The target is a pentatricopeptide repeat-containing protein from fabids, possibly a single domain of it.

Target sequence: MTFDTLISCACEHSQEEAALKLLKKMEEDSCKPGVHTYAPLLKICCRKKRMKVLYFLLDHMFKNDVSIEVGTYSLLVRGLCKNGKLENACSFFEEMVLKGFVPKDSTYKMLIEELQVKGMEKEKKHIEKLMLQAKEKPNV

Starting antibody Fv, with each chain numbered sequentially: VH: QVQLQQSAAELARPGASVKMSCKASGYTSSRAIIHWIKQRPGQGLEWIGYIIFLSGKTEYNQKFRDKTTLTADKSSSTAYMQLSSLTSEDSAVYYCARMNYFFGLLEYWGQGTLVTVSA VL: QAVVTQESALTTSPGETVTLTCRSSTGALADDYYVNWVQEKPDHLFTGLIGGDNERNPGVPARFSGSLIGDKAALTITGAQTEDEAIYFCALTHRRRAVFGGGTKLTVL

Predicted structure:
Amino acid sequence: MTFDTLISCACEHSQEEAALKLLKKMEEDSCKPGVHTYAPLLKICCRKKRMKVLYFLLDHMFKNDVSIEVGTYSLLVRGLCKNGKLENACSFFEEMVLKGFVPKDSTYKMLIEELQVKGMEKEKKHIEKLMLQAKEKPNV
Amino acid sequence: QVQLQQSAAELARPGASVKMSCKASGYTSSRAIIHWIKQRPGQGLEWIGYIIFLSGKTEYNQKFRDKTTLTADKSSSTAYMQLSSLTSEDSAVYYCARMNYFFGLLEYWGQGTLVTVSA
Amino acid sequence: QAVVTQESALTTSPGETVTLTCRSSTGALADDYYVNWVQEKPDHLFTGLIGGDNERNPGVPARFSGSLIGDKAALTITGAQTEDEAIYFCALTHRRRAVFGGGTKLTVL
Repeated sequence: MTFDTLISCACEHSQEEAALKLLKKMEEDSCKPGVHTYAPLLKICCRKKRMKVLYFLLDHMFKNDVSIEVGTYSLLVRGLCKNGKLENACSFFEEMVLKGFVPKDSTYKMLIEELQVKGMEKEKKHIEKLMLQAKEKPNV
Repeated sequence: QVQLQQSAAELARPGASVKMSCKASGYTSSRAIIHWIKQRPGQGLEWIGYIIFLSGKTEYNQKFRDKTTLTADKSSSTAYMQLSSLTSEDSAVYYCARMNYFFGLLEYWGQGTLVTVSA
Repeated sequence: QAVVTQESALTTSPGETVTLTCRSSTGALADDYYVNWVQEKPDHLFTGLIGGDNERNPGVPARFSGSLIGDKAALTITGAQTEDEAIYFCALTHRRRAVFGGGTKLTVL
């Protein structure tokens, strides 16, 4: 049974402490965490509004040179939106587009609606421009 | 260990331009946000602006908008600041500092680049 | 634009608890404002201490802690040590733009 499977199972049962201990054990055993290791942890942090833990995991993930795939970008943009962290959500949306990914319409609409509710007009216009650019310049 | 290595001191005449560098080492994250800060002798700190390596996006303090140009080279993990139309008011130590992308913490600072503007 | 005000100087003794303050001219701060505390030691040696949601930078001693209530941020050193003698700057950040305070010179005698 792999560490990724155990971590995912712990997260599904809301056992985030156990999942974090498994991540630590994985590193101690010289098993290198990947994006699939972090994804369930990021998801539960967003759902439980554990923003400090989320940011710690993201920072740790990036310091270990773990790249973000399109599914993880969508998870982060949507999770940050739902937690009112709109500037960070915009930053991940922009990063996704600059890496050549095309955001899903549902993710885009969620972010735009939240920016409009919060009166963040400059950010809203920027996200609209990025989405148009992404649809007209698909990644190579 | 993250380190920010800044370029050597600059001596320049009024009206000239100088370009300084800030090279990050220890890891090569393209998500680094590099801020630039000015400190004149016996004075506090003035925020100049920042650049995000990943996007090349810049923001400037309005006071420095016509004075400074921020650029970055992602492949070398090096940020640059150019000061134009130098005057004696530009004589200062200029720091680069890395802000954590997620927490907004100015966690690591360069050693500073001294710019002296004299006739 | 916001003006950030700090005490110009404070004196403490080894083992004492000292609190440095940082106040914004714009009043109570919204949730998207953050406070950074930065230490300047001799020869322009700058170190980030605390930032974001008062998160301590890795390697910063536990005696340093931060708080933000309304328009007032505080840096508390519980059990000051002689090596804590330095100039301490706070910076308010909003959407990654920063405004620095004037700095507080802390003397430990």

All structures here are computed rather than measured, as is every judgement that a change strengthens, weakens or maintains binding.

## Variant 1: VH 31 and 54

The first variant has lysine in place of VH Arg31 and glycine in place of VH Leu54. Both original residues pack against target Glu95, and the arginine also forms a salt bridge with it and touches target Phe62. Computed binding goes down, so the starting design remains the current lead. No reliable pose emerges, but the shorter side chains may leave Glu95 poorly covered.

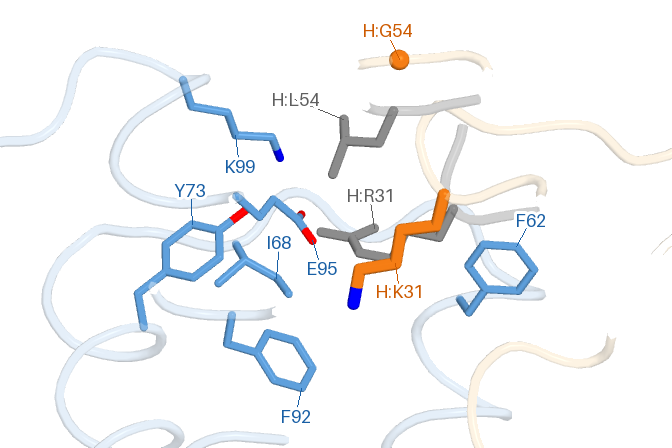
Lysine in place of VH Arg31 and glycine in place of VH Leu54 near target Phe62, Glu95 and Lys99, with old side chains gray, new ones orange and target residues blue. Only one of the repeated predictions is pictured each time, with dashes for its possible hydrogen bonds; only those that persist from model to model count as bonds in the text.

## Variant 2: VL 95

Tyrosine is tried in place of VL Arg95, which touches target Glu87, Met120 and Glu123, pairing with the last. Predicted binding is about the same, and the lead stands. Tyrosine retains only the Glu87 contact, and some packing elsewhere lapses, suggesting that the Glu123 salt bridge is dispensable.

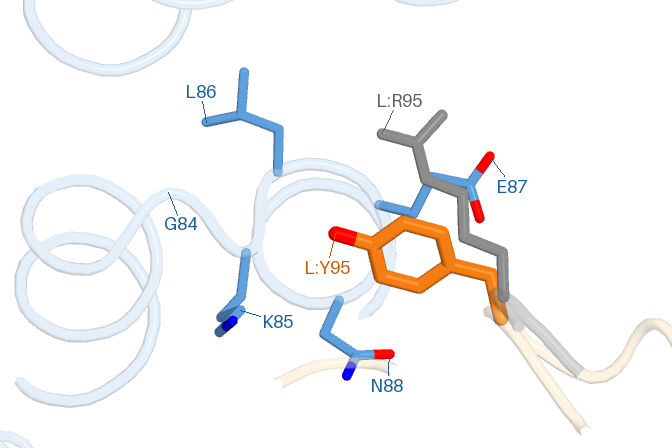
Tyrosine in place of VL Arg95 near target Glu87, with the old binder laid onto the new pose.

## Variant 3: VH 55 and 102

This variant carries valine in place of VH Ser55, which grazes target Glu94 and Leu98, and tyrosine in place of VH Phe102, which lies against target Tyr55, Leu58, Phe62 and Phe92. The result is a predicted loss, and neither change is kept. The pose is uncertain, though a hydroxyl could be costly to bury in so hydrophobic a patch.

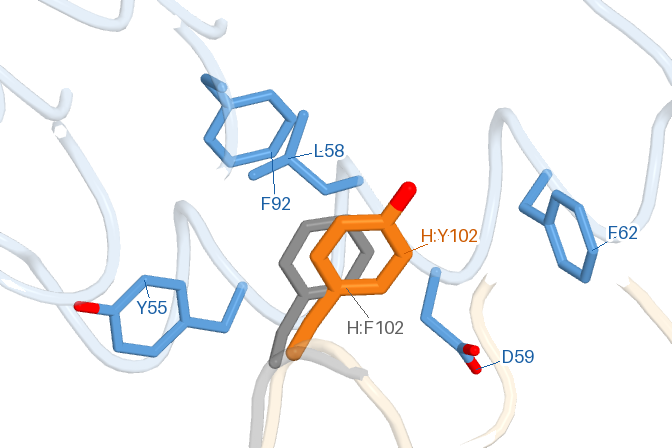
Tyrosine in place of VH Phe102 among target Tyr55, Leu58, Phe62 and Phe92.

## Variant 4: VH 101 and VL 55

Here phenylalanine stands in place of VH Tyr101, which rests on target Ser91, and leucine in place of VL Glu55, which forms a salt bridge with target Lys52. Computed binding goes up, making this the current lead. Phe101 still rests on Ser91, while VL Leu55 makes no lasting contact. VH Tyr27 gains a hydrogen bond to the backbone of target Phe62, and VL Arg95 loses its salt bridge to target Glu123. These contacts do not clearly explain the gain.

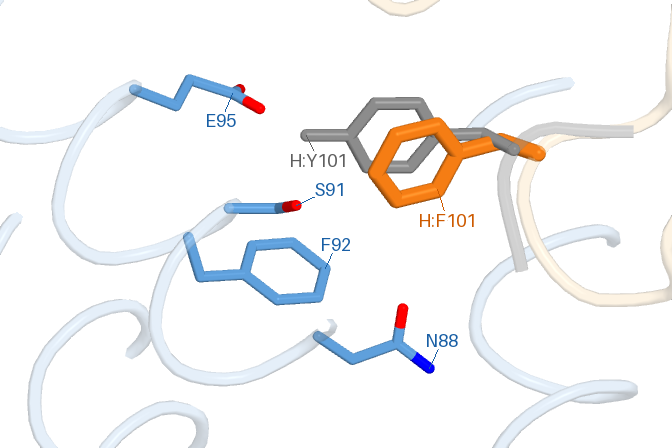
Phenylalanine in place of VH Tyr101 beside target Ser91 and Phe92.

## Variant 5: VH 100

The single change is isoleucine in place of VH Asn100, a hydrogen-bond partner of target Asp59. The modelled interface deteriorates, and asparagine stays. Isoleucine packs on target Phe62 in a shifted pose, where VH Phe101 leaves target Ser91 and VH Phe102 leaves target Tyr55 and Leu58. The hydrogen bond probably helps hold CDR-H3 in position.

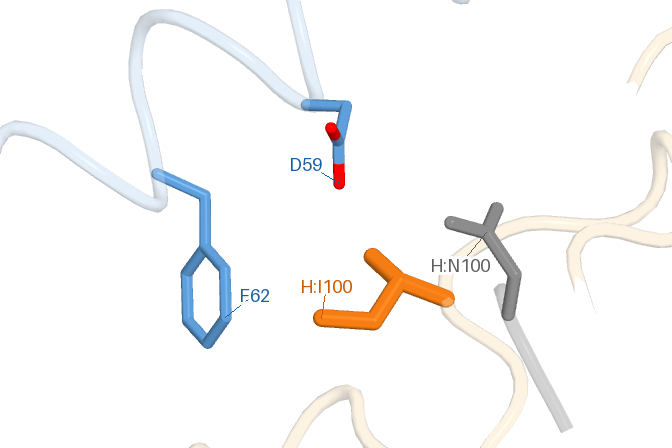
Isoleucine in place of VH Asn100 near target Asp59 and Phe62.

## Variant 6: VH 31 and 102

Histidine in place of VH Arg31, the partner of target Glu95, accompanies tyrosine in place of VH Phe102, which now touches target Asp59 as well as the hydrophobic patch. The variant is predicted to bind more weakly and is set aside. It has no dependable pose, but mostly neutral histidine would be a poor substitute in a salt bridge, and the added hydroxyl may also contribute.

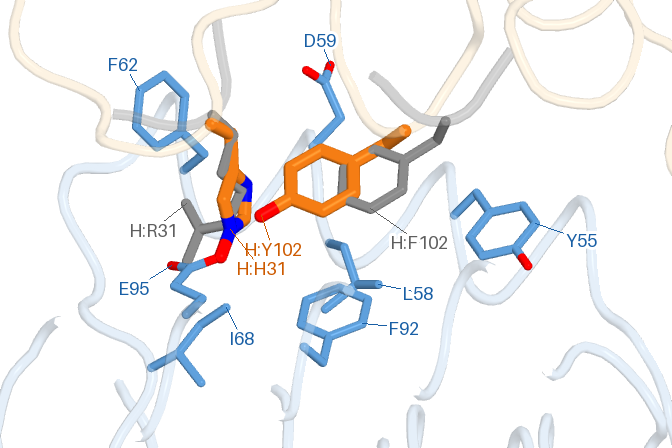
Histidine in place of VH Arg31 and tyrosine in place of VH Phe102 near target Tyr55, Phe62 and Glu95.

## Variant 7: VH 54 and VL 32

Next come asparagine in place of VH Leu54, which packs against target Glu95 and Leu98, and leucine in place of VL Asp32, which has no persistent target contact. Computed binding goes down sharply, leaving the lead unchanged. No pose can be trusted. Lost nonpolar packing at VH 54 would fit both this result and variant 1, although neither isolates it.

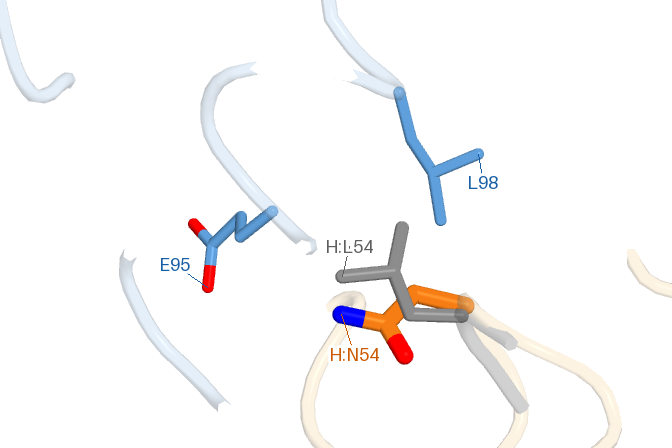
Asparagine in place of VH Leu54 near target Glu95 and Leu98, with the variant laid onto the earlier design's pose.

## Variant 8: VH 55 and 102

This pairing puts tyrosine in place of VH Ser55, at the fringe of target Glu94 and Leu98, and asparagine in place of VH Phe102, on the hydrophobic patch. A large predicted loss follows, and both changes are dropped. The pose is again unresolved. A small amide probably cannot cover the patch, and tyrosine may crowd the serine's site.

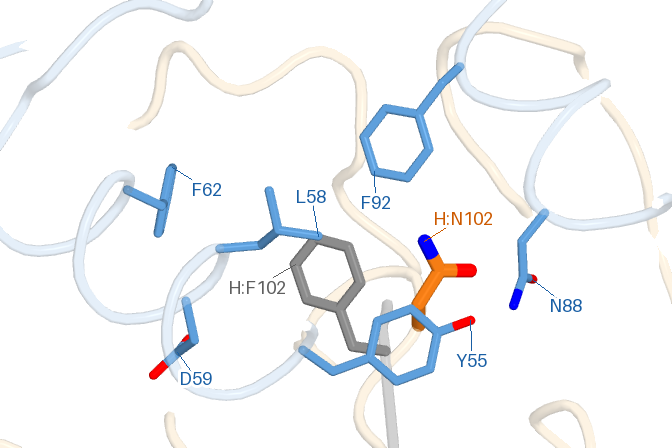
Asparagine in place of VH Phe102 among target Tyr55, Leu58, Phe62 and Phe92.

## Variant 9: VH 30

Glutamate is introduced in place of VH Ser30, which makes no regular contact with the target. The variant is predicted to bind more tightly and becomes the current lead. Glu30 forms a salt bridge with target Lys99, although VH Tyr27 loses its hold on target Phe62. The new negative charge may also offset repulsion between Lys99 and VH Arg31.

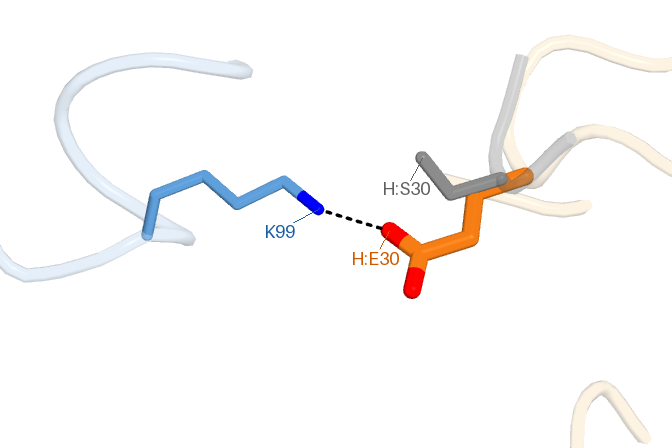
Glutamate in place of VH Ser30 beside target Lys99.

## Variant 10: VH 52 and 57

CDR-H2 receives lysine in place of VH Ile52 and arginine in place of VH Lys57, neither of which engages the target steadily. The modelled interface improves greatly, and both changes enter the lead. VH Lys52 forms a salt bridge with target Glu94, and VH Arg57 packs against and hydrogen-bonds to target His126. VH Ser55 now does the same with Glu94. This wider polar network likely explains the gain, though each change's share is unknown.

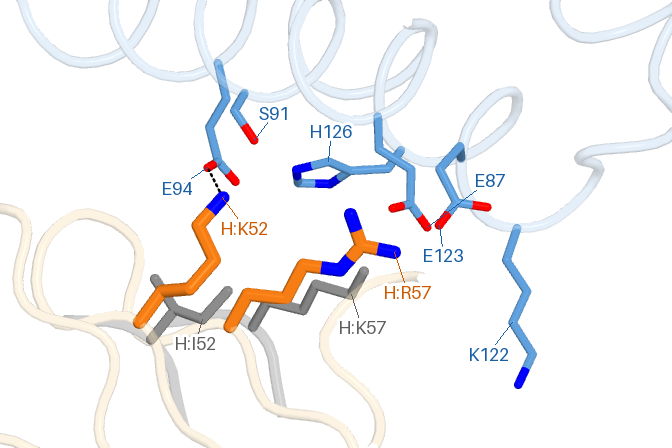
Lysine in place of VH Ile52 and arginine in place of VH Lys57 near target Glu94 and His126.

## Variant 11: VH 27 and VL 96

The changes are phenylalanine in place of VH Tyr27, which packs on target Lys63, and leucine in place of VL Arg96, which hydrogen-bonds to target Asn88 and Ser91. Computed binding goes down, and the lead is retained. Phe27 preserves its packing, but Leu96 loses touch with the target, and VH Lys52 and Ser55 disengage from target Glu94. The missing polar contacts are the likeliest cause.

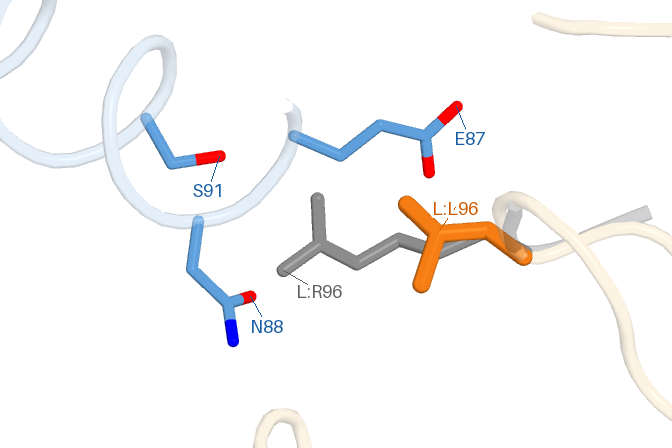
Leucine in place of VL Arg96 near target Glu87, Asn88 and Ser91.

## Variant 12: VH 31 and 102

The changes of variant 6 return on the current lead: histidine in place of VH Arg31, which pairs with target Glu95, and tyrosine in place of VH Phe102, on the hydrophobic patch. The predicted loss is large, and neither is adopted. His31 offers Glu95 a hydrogen bond instead of a salt bridge, while VH Phe101 and Tyr102 both lose target Phe62. Weaker charge pairing and poorer packing may each contribute.

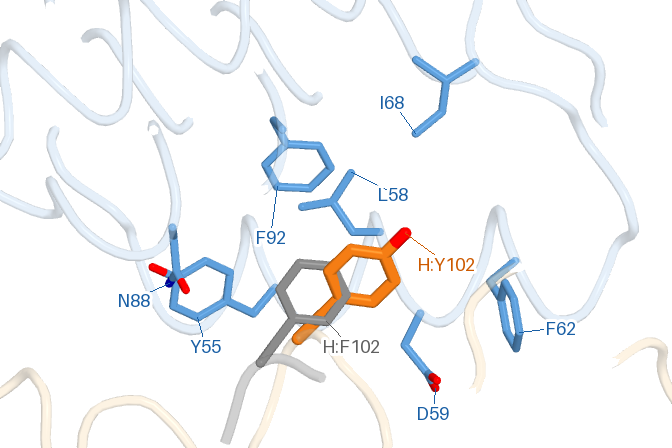
Tyrosine in place of VH Phe102 near target Tyr55, Leu58, Phe62 and Phe92.

## Variant 13: VH 102 and VL 96

Tyrosine appears in place of both VH Phe102, on the hydrophobic patch, and VL Arg96, the partner of target Asn88 and Ser91. This variant is predicted to bind much more weakly and is discarded. VL Tyr96 keeps both hydrogen bonds and adds packing on target Glu87, but VH Tyr102 misses target Phe62. As in variant 11, VH Lys52 parts from target Glu94, hinting that Arg96 supports that neighbouring salt bridge.

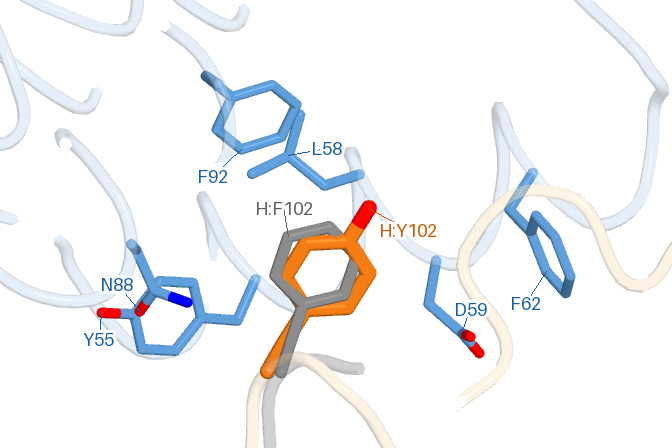
Tyrosine in place of VH Phe102 near target Tyr55, Phe62, Asn88 and Phe92.

## Variant 14: VH 102 and 103

Tyrosine in place of VH Phe102, on the hydrophobic patch, is combined with methionine in place of VH Phe103, which lies against target Tyr55 and Phe56. The modelled interface deteriorates, so both phenylalanines stay. Tyr102 keeps target Phe62 and gains a backbone hydrogen bond to target Asn88, but leaves target Asp59. Met103 reaches only Tyr55, and VH Phe101 loses Phe62, so reduced aromatic packing is a plausible cause.

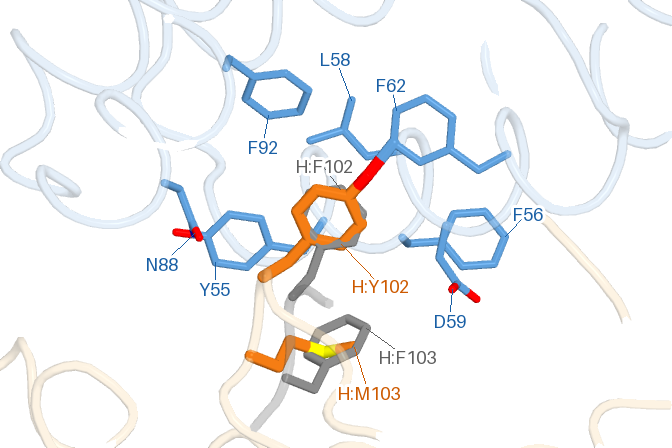
Tyrosine in place of VH Phe102 and methionine in place of VH Phe103 near target Tyr55, Phe56 and Phe62.

## Variant 15: VH 55 and 102

Glycine is used in place of both VH Ser55, which hydrogen-bonds to target Glu94, and VH Phe102, which covers the hydrophobic patch. Computed binding goes down, and the lead holds. Both glycines merely brush the target, and VH Asn100 loses its bond to target Asp59. VH Phe101 reaches target Leu58 and CDR-L2 gains contacts with target Lys52, perhaps compensating in part.

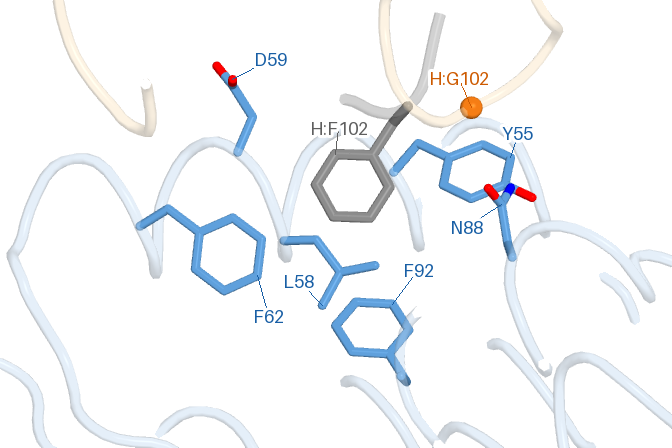
Glycine in place of VH Phe102 near target Tyr55, Leu58, Asn88 and Phe92.

## Variant 16: VH 29 and 102

Phenylalanine in place of VH Ser29, which has no stable target contact, joins tyrosine in place of VH Phe102, on the hydrophobic patch. The outcome is a large predicted loss, and the changes are not kept. Phe29 also fails to engage the target, while VH Phe101 and Tyr102 both lose target Phe62. That disturbance is the likelier cause, though an indirect effect of Phe29 remains possible.

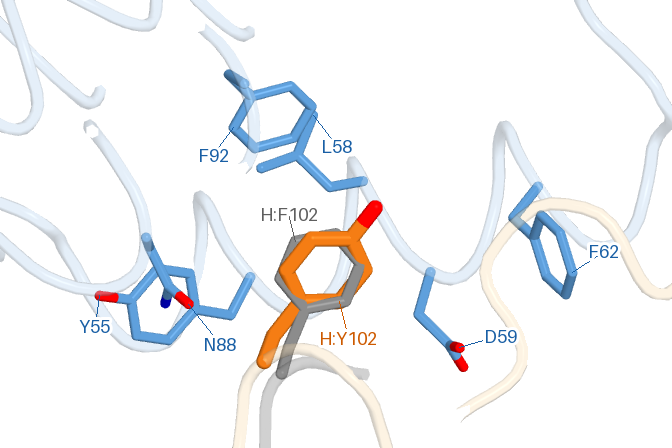
Tyrosine in place of VH Phe102 beside target Leu58, Asp59, Phe62 and Phe92.

## The final design and the target's preferences

The best design is variant 10, which has a confidently modelled interface and is predicted to bind much more tightly than the start. It carries the new residues VH Glu30, Lys52, Arg57 and Phe101, together with VL Leu55.

Final sequences: VH: QVQLQQSAAELARPGASVKMSCKASGYTSERAIIHWIKQRPGQGLEWIGYIKFLSGRTEYNQKFRDKTTLTADKSSSTAYMQLSSLTSEDSAVYYCARMNFFFGLLEYWGQGTLVTVSA VL: QAVVTQESALTTSPGETVTLTCRSSTGALADDYYVNWVQEKPDHLFTGLIGGDNLRNPGVPARFSGSLIGDKAALTITGAQTEDEAIYFCALTHRRRAVFGGGTKLTVL

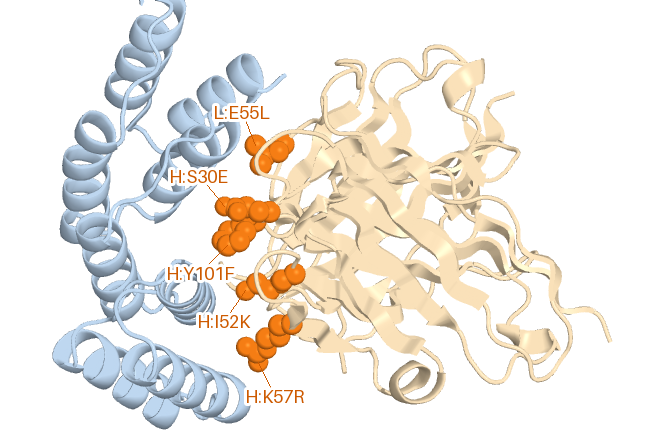
The final complex, with the target pale blue, the binder pale orange and side chains that differ from the start as orange spheres.

The predictions favor an aromatic CDR-H3, with phenylalanines at VH 101 to 103 covering target Tyr55, Phe56, Leu58, Phe62 and Phe92, and VH Asn100 hydrogen-bonded to target Asp59. Every variant that replaces VH Phe102 shows a predicted loss, although that change is never tested alone.

Around this core they favor complementary charges and hydrogen bonds: VH Glu30 for target Lys99, VH Arg31 for target Glu95, VH Lys52 and Ser55 for target Glu94, VH Arg57 for target His126, and VL Arg96 for target Asn88 and Ser91. The salt bridges of VL 55 and VL 95 appear less important. The changes to avoid, largely on evidence from paired substitutions, are a hydroxyl or a small side chain at VH 102, loss of nonpolar bulk at VH 54, and replacement of VH Arg31, VH Asn100 or VL Arg96.